# Fitting a minibinder to the aromatic loop of a DUF6778 protein

How do you hold on to a loop that mixes large aromatic rings with charged groups and bare backbone? Rings need nonpolar cover, while polar groups pay a price if they are buried without a partner. That was the problem posed by this site on a DUF6778 family protein from Paracoccaceae.

Here is the target: MKGIKSLAFGAMLVLISACSDAPFGFVHLPAAENQIRVDKGAETQPAYDIRGAEVSVPRALSVSEENQIYPWADIVWRGDPPGDRYDQVAAIFQEAATELSDRMTAGAPVVMEIEVRGFHALTEKARYGYGGNYSISFDIALRDAASGAEVRPVERVNIVEPAAWGQQAADNEARGLTQKVMVTRLIVQAIERHLSRPLRPGA

And here is the 84-residue minibinder at the start: MKLKFEEPKQGNDVLYLGRAIIKHGDKEYVVFAVRRLSEDDPDEYDYSIVLLDKSTDDILLEEEIPEFDEEEAEEIVEEYLESI

Folding the sequences together gives this model.
Amino acid sequence: MKGIKSLAFGAMLVLISACSDAPFGFVHLPAAENQIRVDKGAETQPAYDIRGAEVSVPRALSVSEENQIYPWADIVWRGDPPGDRYDQVAAIFQEAATELSDRMTAGAPVVMEIEVRGFHALTEKARYGYGGNYSISFDIALRDAASGAEVRPVERVNIVEPAAWGQQAADNEARGLTQKVMVTRLIVQAIERHLSRPLRPGA
Amino acid sequence: MKLKFEEPKQGNDVLYLGRAIIKHGDKEYVVFAVRRLSEDDPDEYDYSIVLLDKSTDDILLEEEIPEFDEEEAEEIVEEYLESI
Repeated sequence: MKGIKSLAFGAMLVLISACSDAPFGFVHLPAAENQIRVDKGAETQPAYDIRGAEVSVPRALSVSEENQIYPWADIVWRGDPPGDRYDQVAAIFQEAATELSDRMTAGAPVVMEIEVRGFHALTEKARYGYGGNYSISFDIALRDAASGAEVRPVERVNIVEPAAWGQQAADNEARGLTQKVMVTRLIVQAIERHLSRPLRPGA
Repeated sequence: MKLKFEEPKQGNDVLYLGRAIIKHGDKEYVVFAVRRLSEDDPDEYDYSIVLLDKSTDDILLEEEIPEFDEEEAEEIVEEYLESI
């Protein structure tokens, strides 16, 4: 394993191209490769068996209960009846975790550690008069389900997605596509997409 | 005029660039610098300065700008407030 110009040591010559972190390769090379398919060395995607989640919604986060176009707080959630918004946000993340545990069932058995940093959905004034985005931010790490050892370090995930508003929001509500359904789906998709990516080099 | 923009809170720093509260005459106003995903291009943000009546939460002015610029925001708000 000589790292020096190791890329250049007469290899297979390839024969082939690539200047690139890309893939690919010449070239088909020879070596020829006849019935040999180009060996790009496909990178292995991580795979996890999600066994559950520990969700924290810090009470130091500020909450707005106001029906304003632009509430100035860390948490804006009016998609449940009045109540403890920290518990309601935690419940949404736990529902997403349940769905993930049903979908991600093969690989290293892990528990997700999630700390919510921000959770914005639309107020009624914004949803039916002005529009806006869902904005959800959280830290996530993976620990081995048995030992608690770190499997994946803490990483920040941010979700910013346009929210349906006006007539589209009304039509969605009539079909049961509430803000809670939508934000839960966004969280599931974001975590699944995030955890499907390889860890960055040098991590 | 000078607008003293508050830094976004951690939970809203992806959508909001800042908020300022100002007085003019006997009223208070709120100025937001906001961004949101463009309706025309989902990989881009649109930027706006939004002026609201603080007591009613009514939008008094919304003006799109190519990117956030505090001096431009100040000019926009000052021009509006002087016109009333």

The target's loop carries Y70, W72 and D74, with a helix bearing K125 and Y130 and a set of strands nearby. Every structure and effect I describe was computed, not measured. Each design was compared with the working design, the best one up to that point.

## Around the target's loop

Let's begin with D57F, after which the binder was predicted to bind far more loosely. Its D57 had rested against the target's Q68, hydrogen-bonded to the backbone of I69 and formed a salt bridge with K125. Phenylalanine can make neither polar interaction, a likely reason why no reliable binding pose emerged.

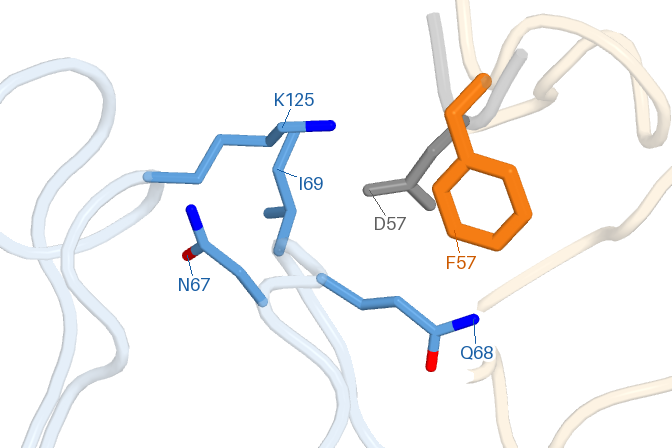
D57F laid onto the earlier pose near the target's N67, Q68, I69 and K125, with the old side chain gray, the new one orange and target residues blue. In every panel, a dashed line is a polar contact in that particular model; a bond that most other predictions lack is treated as absent in the text.

F32Y was expected to impair binding. Both rings lay against the target's Y70 and W72, and the added hydroxyl even found a hydrogen bond to the backbone of Y70. But the pose shifted, so perhaps making room for that hydroxyl cost more than the bond returned.

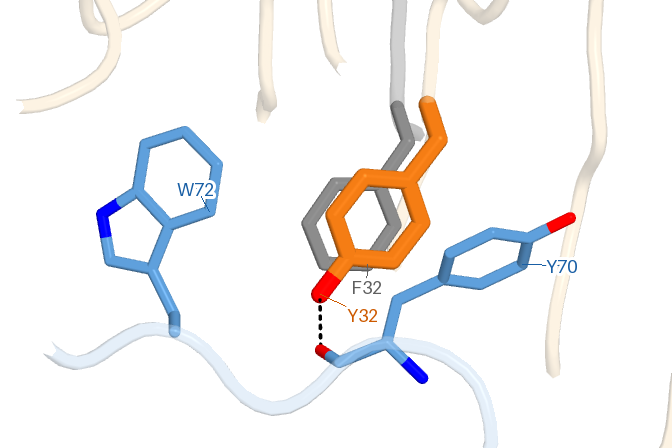
F32Y beside the target's Y70 and W72.

Judged against the working design, N12Q was predicted to confer tighter binding to the target. Asparagine had leaned on the target's W72; glutamine, one carbon longer, lay against A73 and hydrogen-bonded to its backbone. As the pose adjusted, the binder's V14 met the target's N158, and the binder's Y16 bonded to the backbone of P71, so the benefit may have been spread out. N12Q was carried forward.

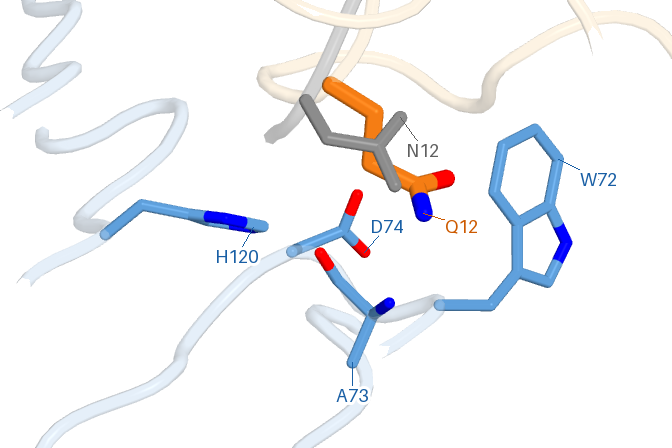
N12Q near the target's W72, A73, D74 and H120, with the old binder laid onto the new pose.

If E6Q, R19D and I59V were made together, binding would be expected to suffer severely. The binder's E6 and R19 had both engaged the target's W72, the first by a hydrogen bond, and its I59 had lain against I69 and Y130. The variant had no trustworthy pose, and this design alone could not apportion the blame.

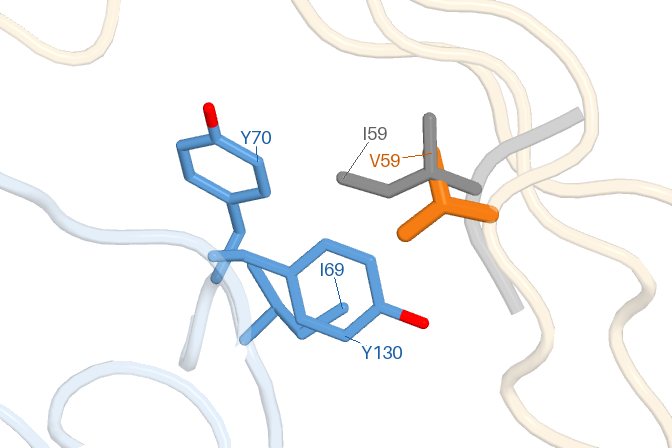
I59V laid onto the earlier pose near the target's I69, Y70 and Y130.

## Toward D74 and the strands

After K9S, Q12M and L37P, the binder was predicted to bind much more tightly, in a shifted pose. Lysine had only grazed the target's S62 and D74, whereas serine hydrogen-bonded to D74. Methionine gave up glutamine's backbone bond but spread its flexible, nonpolar chain across W72, A73 and D74. Proline kept leucine's contact with the target's V160 and lost the one with P162. No substitution could be credited individually, and all three entered the working design.

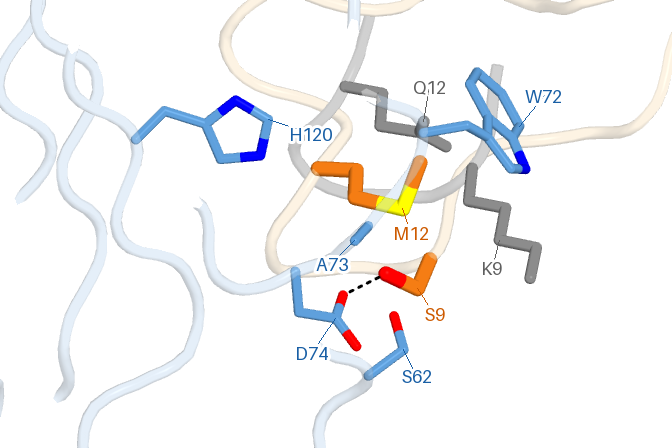
Q12M and K9S with the target's S62, W72, A73, D74 and H120.

V14N was predicted to improve binding further. Valine had sat against N158 and V160 on the target's strands. Asparagine kept both contacts and added a hydrogen bond to S135, suggesting that a small amide suited this partly polar surface. It too was kept.

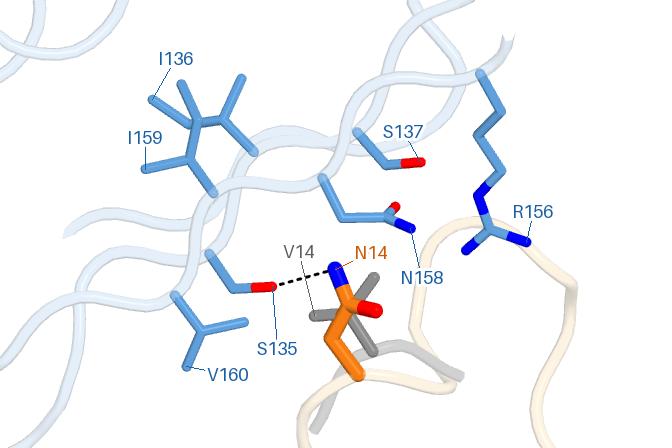
V14N against the target's strands, including S135, N158 and V160.

## On either side of W72

Set against the working design, R19E greatly diminished predicted binding, leaving no dependable pose. The binder's arginine had lain on the target's W72. An electron-rich indole ring generally welcomes a positive group and offers little to a carboxylate. That chemistry could also help explain the earlier design containing R19D.

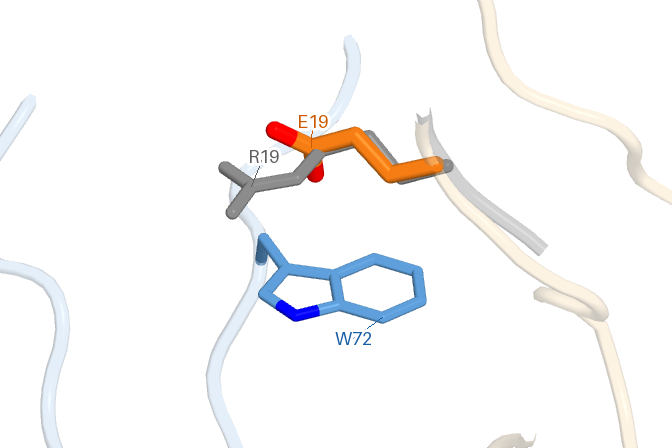
R19E laid onto the earlier pose beside the target's W72.

If E6D were made, binding would be expected to stay about the same. By now the binder's E6 only brushed the target's W72, and the shorter aspartate did likewise. There seemed little to gain or lose, and E6 stayed.

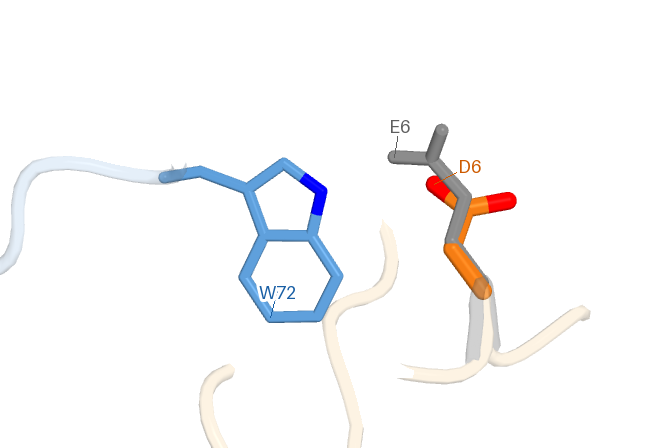
E6D near the target's W72.

After G11N, the binder was expected to bind far more loosely. Glycine had sat just within reach of the target's D74, R117, G118 and H120. Asparagine pressed against L61, D74 and R117, while the binder's N14 lost its contact with the target's N158. I would infer that the binder's loop needed the small size or backbone freedom of glycine here.

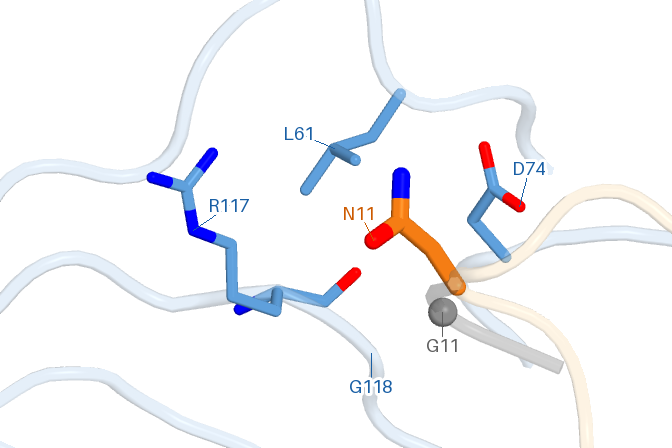
G11N among the target's L61, D74, R117 and G118.

## The face over Y70

Together, E6S, F32L and L52Q made little difference to modelled binding. S6 was as marginal to the target's W72 as glutamate had been, and L32 still covered Y70 and W72. Q52 merely skimmed I69 and Y70, where leucine had rested on Y70. New contacts to Y70 from the binder's I59 and E62 may have compensated. The working design stood.

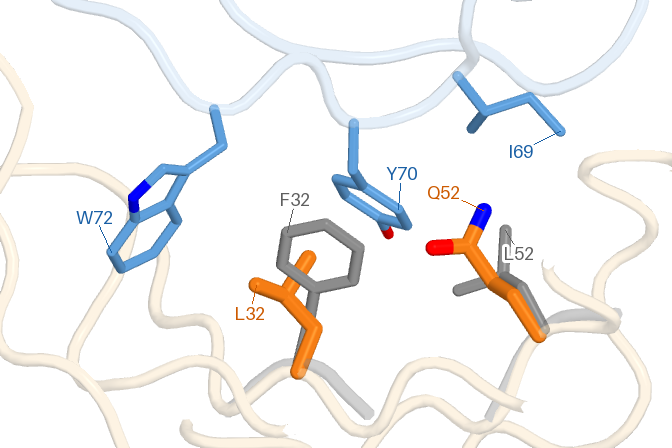
F32L and L52Q with the target's I69, Y70 and W72.

Judged against the working design, F32L alone conferred essentially no change in predicted binding. Leucine reached the same two target rings as phenylalanine, so aromaticity appeared dispensable. Elsewhere, the binder's E6 settled against W72, while its N14 lost the bond to S135 and its L52 left Y70. F32 was retained.

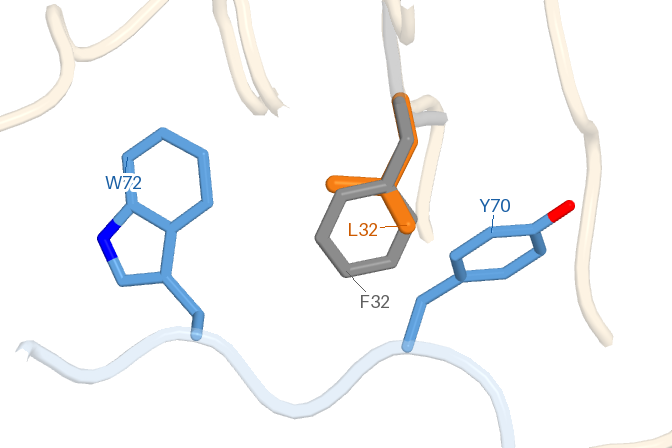
F32L beside the target's Y70 and W72, with the old binder laid onto the new pose.

## The binder's long loop

If P8E were made, predicted binding would be badly compromised. Glutamate still touched the target's W72, as proline had, but it brought a negative charge close to the target's D74. Repulsion is the natural reading, though losing proline's stiffness may have contributed.

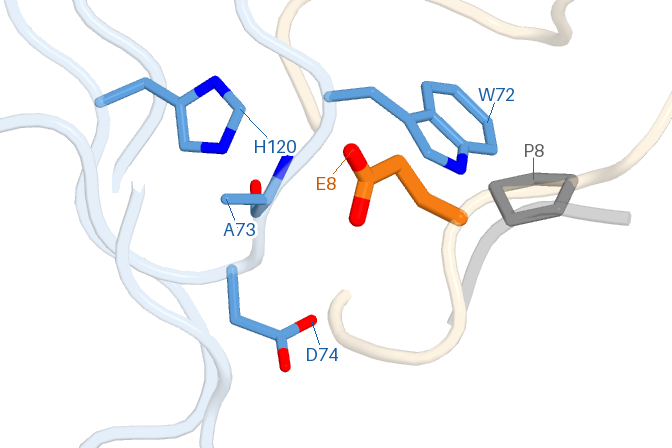
P8E near the target's W72, A73, D74 and H120.

After D13R, the binder was expected to bind about as before. Neither side chain made steady contact with the target, which may be why a charge reversal mattered so little. The binder's Y16 lost its packing against the target's P71 without evident cost. The substitution was not adopted.

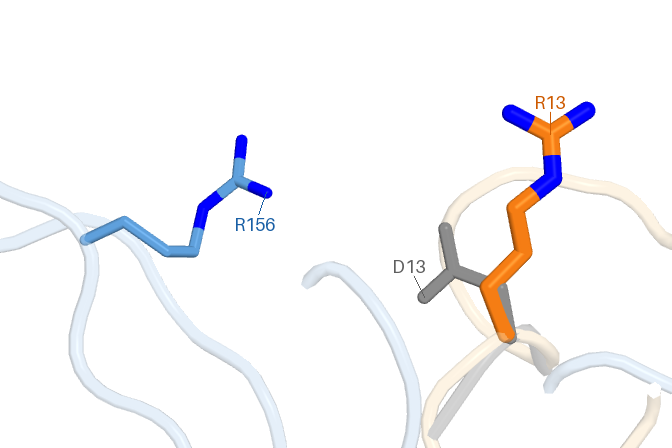
D13R with the target's R156.

## The binder's strands, across Y70 and Y130

F32W was predicted to impair binding. Tryptophan met the target's Y70 and W72 just as phenylalanine had, and the binder's E6 gained contact with W72, so the contacts did not explain the loss. With leucine tolerated and tyrosine also disfavored, limited room is a reasonable guess.

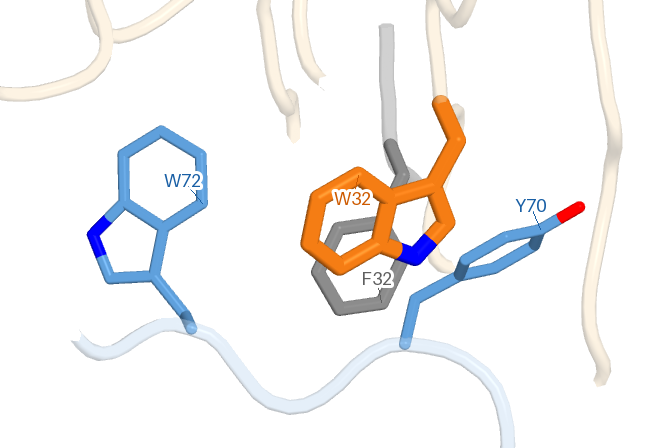
F32W beside the target's Y70 and W72.

Compared with the working design, D13G, R19M and F32W together sharply diminished computed binding, and no credible pose was found. The binder's D13 had lacked a steady partner, but R19 had lain on the target's W72, and F32 on Y70 and W72. F32W alone had cost less, so removing the arginine's charge may have added to the damage, although a glycine-loosened loop could not be excluded.

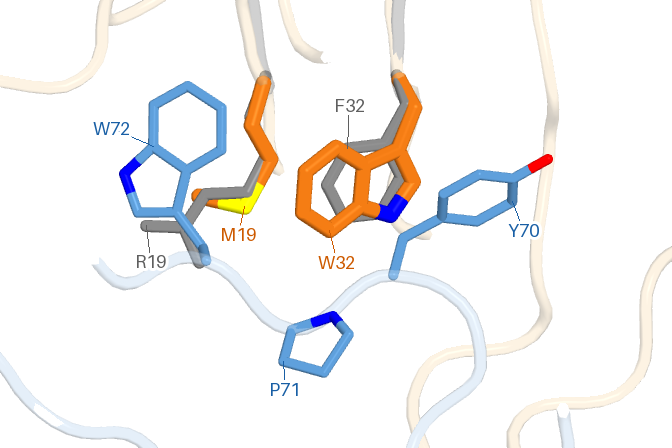
F32W and R19M laid onto the earlier pose near the target's Y70, P71 and W72.

If I59G were made, binding would be expected to weaken greatly. Isoleucine had bridged the target's I69 and Y130; glycine hardly reached Y130. The pose shifted, and the binder's N14 and L52 lost their holds on S135 and Y70, respectively. New hydrogen bonds, from the binder's E6 to W72 and its D57 to K125, apparently could not replace the missing nonpolar bulk.

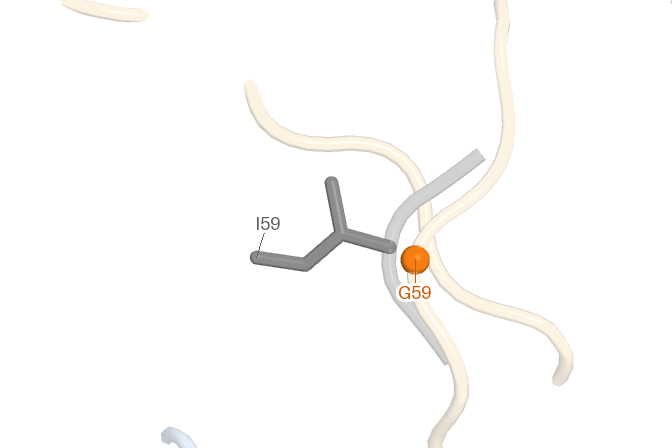
I59G, with the old binder laid onto the new pose and no target residue close enough to be drawn.

After V50F, the binder was predicted to bind much more loosely. Valine had rested on the target's Y70. Phenylalanine touched Y130 as well, but the binder's V34 lost its own contact with Y70. The larger ring may have crowded an already snug arrangement.

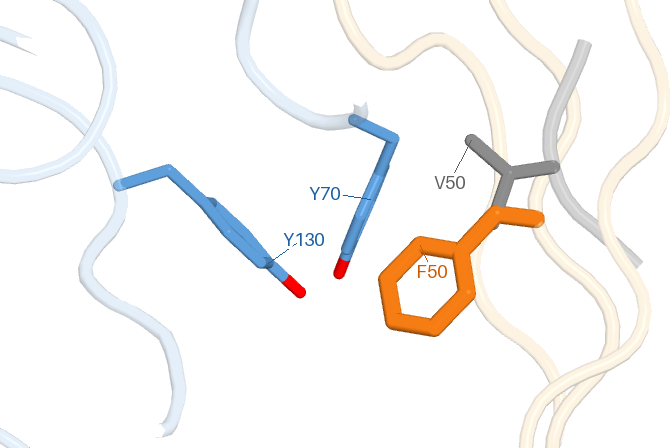
V50F with the target's Y70 and Y130.

## What the target asks of a binder

The best design overall was the one completed by V14N. It differed from the start by K9S, N12M, V14N and L37P, and was predicted to bind far better, with a confidently modelled interface.

Here is its sequence: MKLKFEEPSQGMDNLYLGRAIIKHGDKEYVVFAVRRPSEDDPDEYDYSIVLLDKSTDDILLEEEIPEFDEEEAEEIVEEYLESI

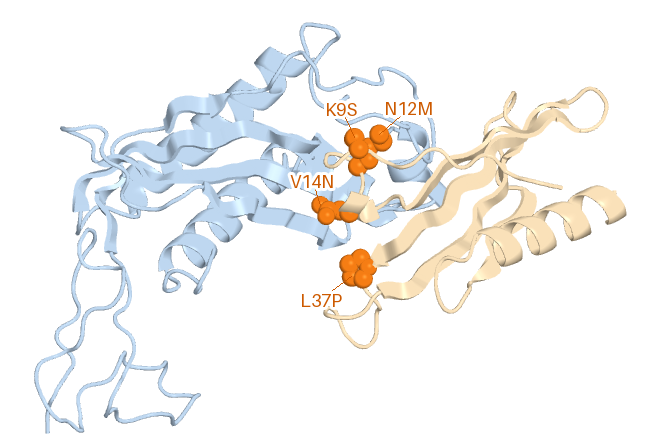
The final complex, with the target pale blue, the binder pale orange and the side chains that differ from the start as orange spheres.

So what did the predictions favor? At the center, they favored close cover of the target's two rings. The binder's V34, V50 and L52 lay on Y70, its P8, M12 and R19 on W72, and its Y16 and F32 on both. Phenylalanine or leucine served at position 32, compact valine at 50 and arginine at 19. Beside these, position 59 called for a nonpolar side chain spanning the target's I69 and Y130.

Around that center, they favored matched polar partners: the binder's D57 with the target's K125 and I69 backbone, and its N14 near S135. The binder's S9 bonded to D74, although it arrived with M12 and P37 and was never tested alone. Binder positions 6 and 13 tolerated the single substitutions tried.

The predictions argued against larger rings at binder positions 32 and 50, replacing G11 with asparagine, and stripping I59 of its side chain or D57 of its carboxylate. They also argued against acids at 19 and 8, where the target presents the ring of W72 and the negative charge of D74.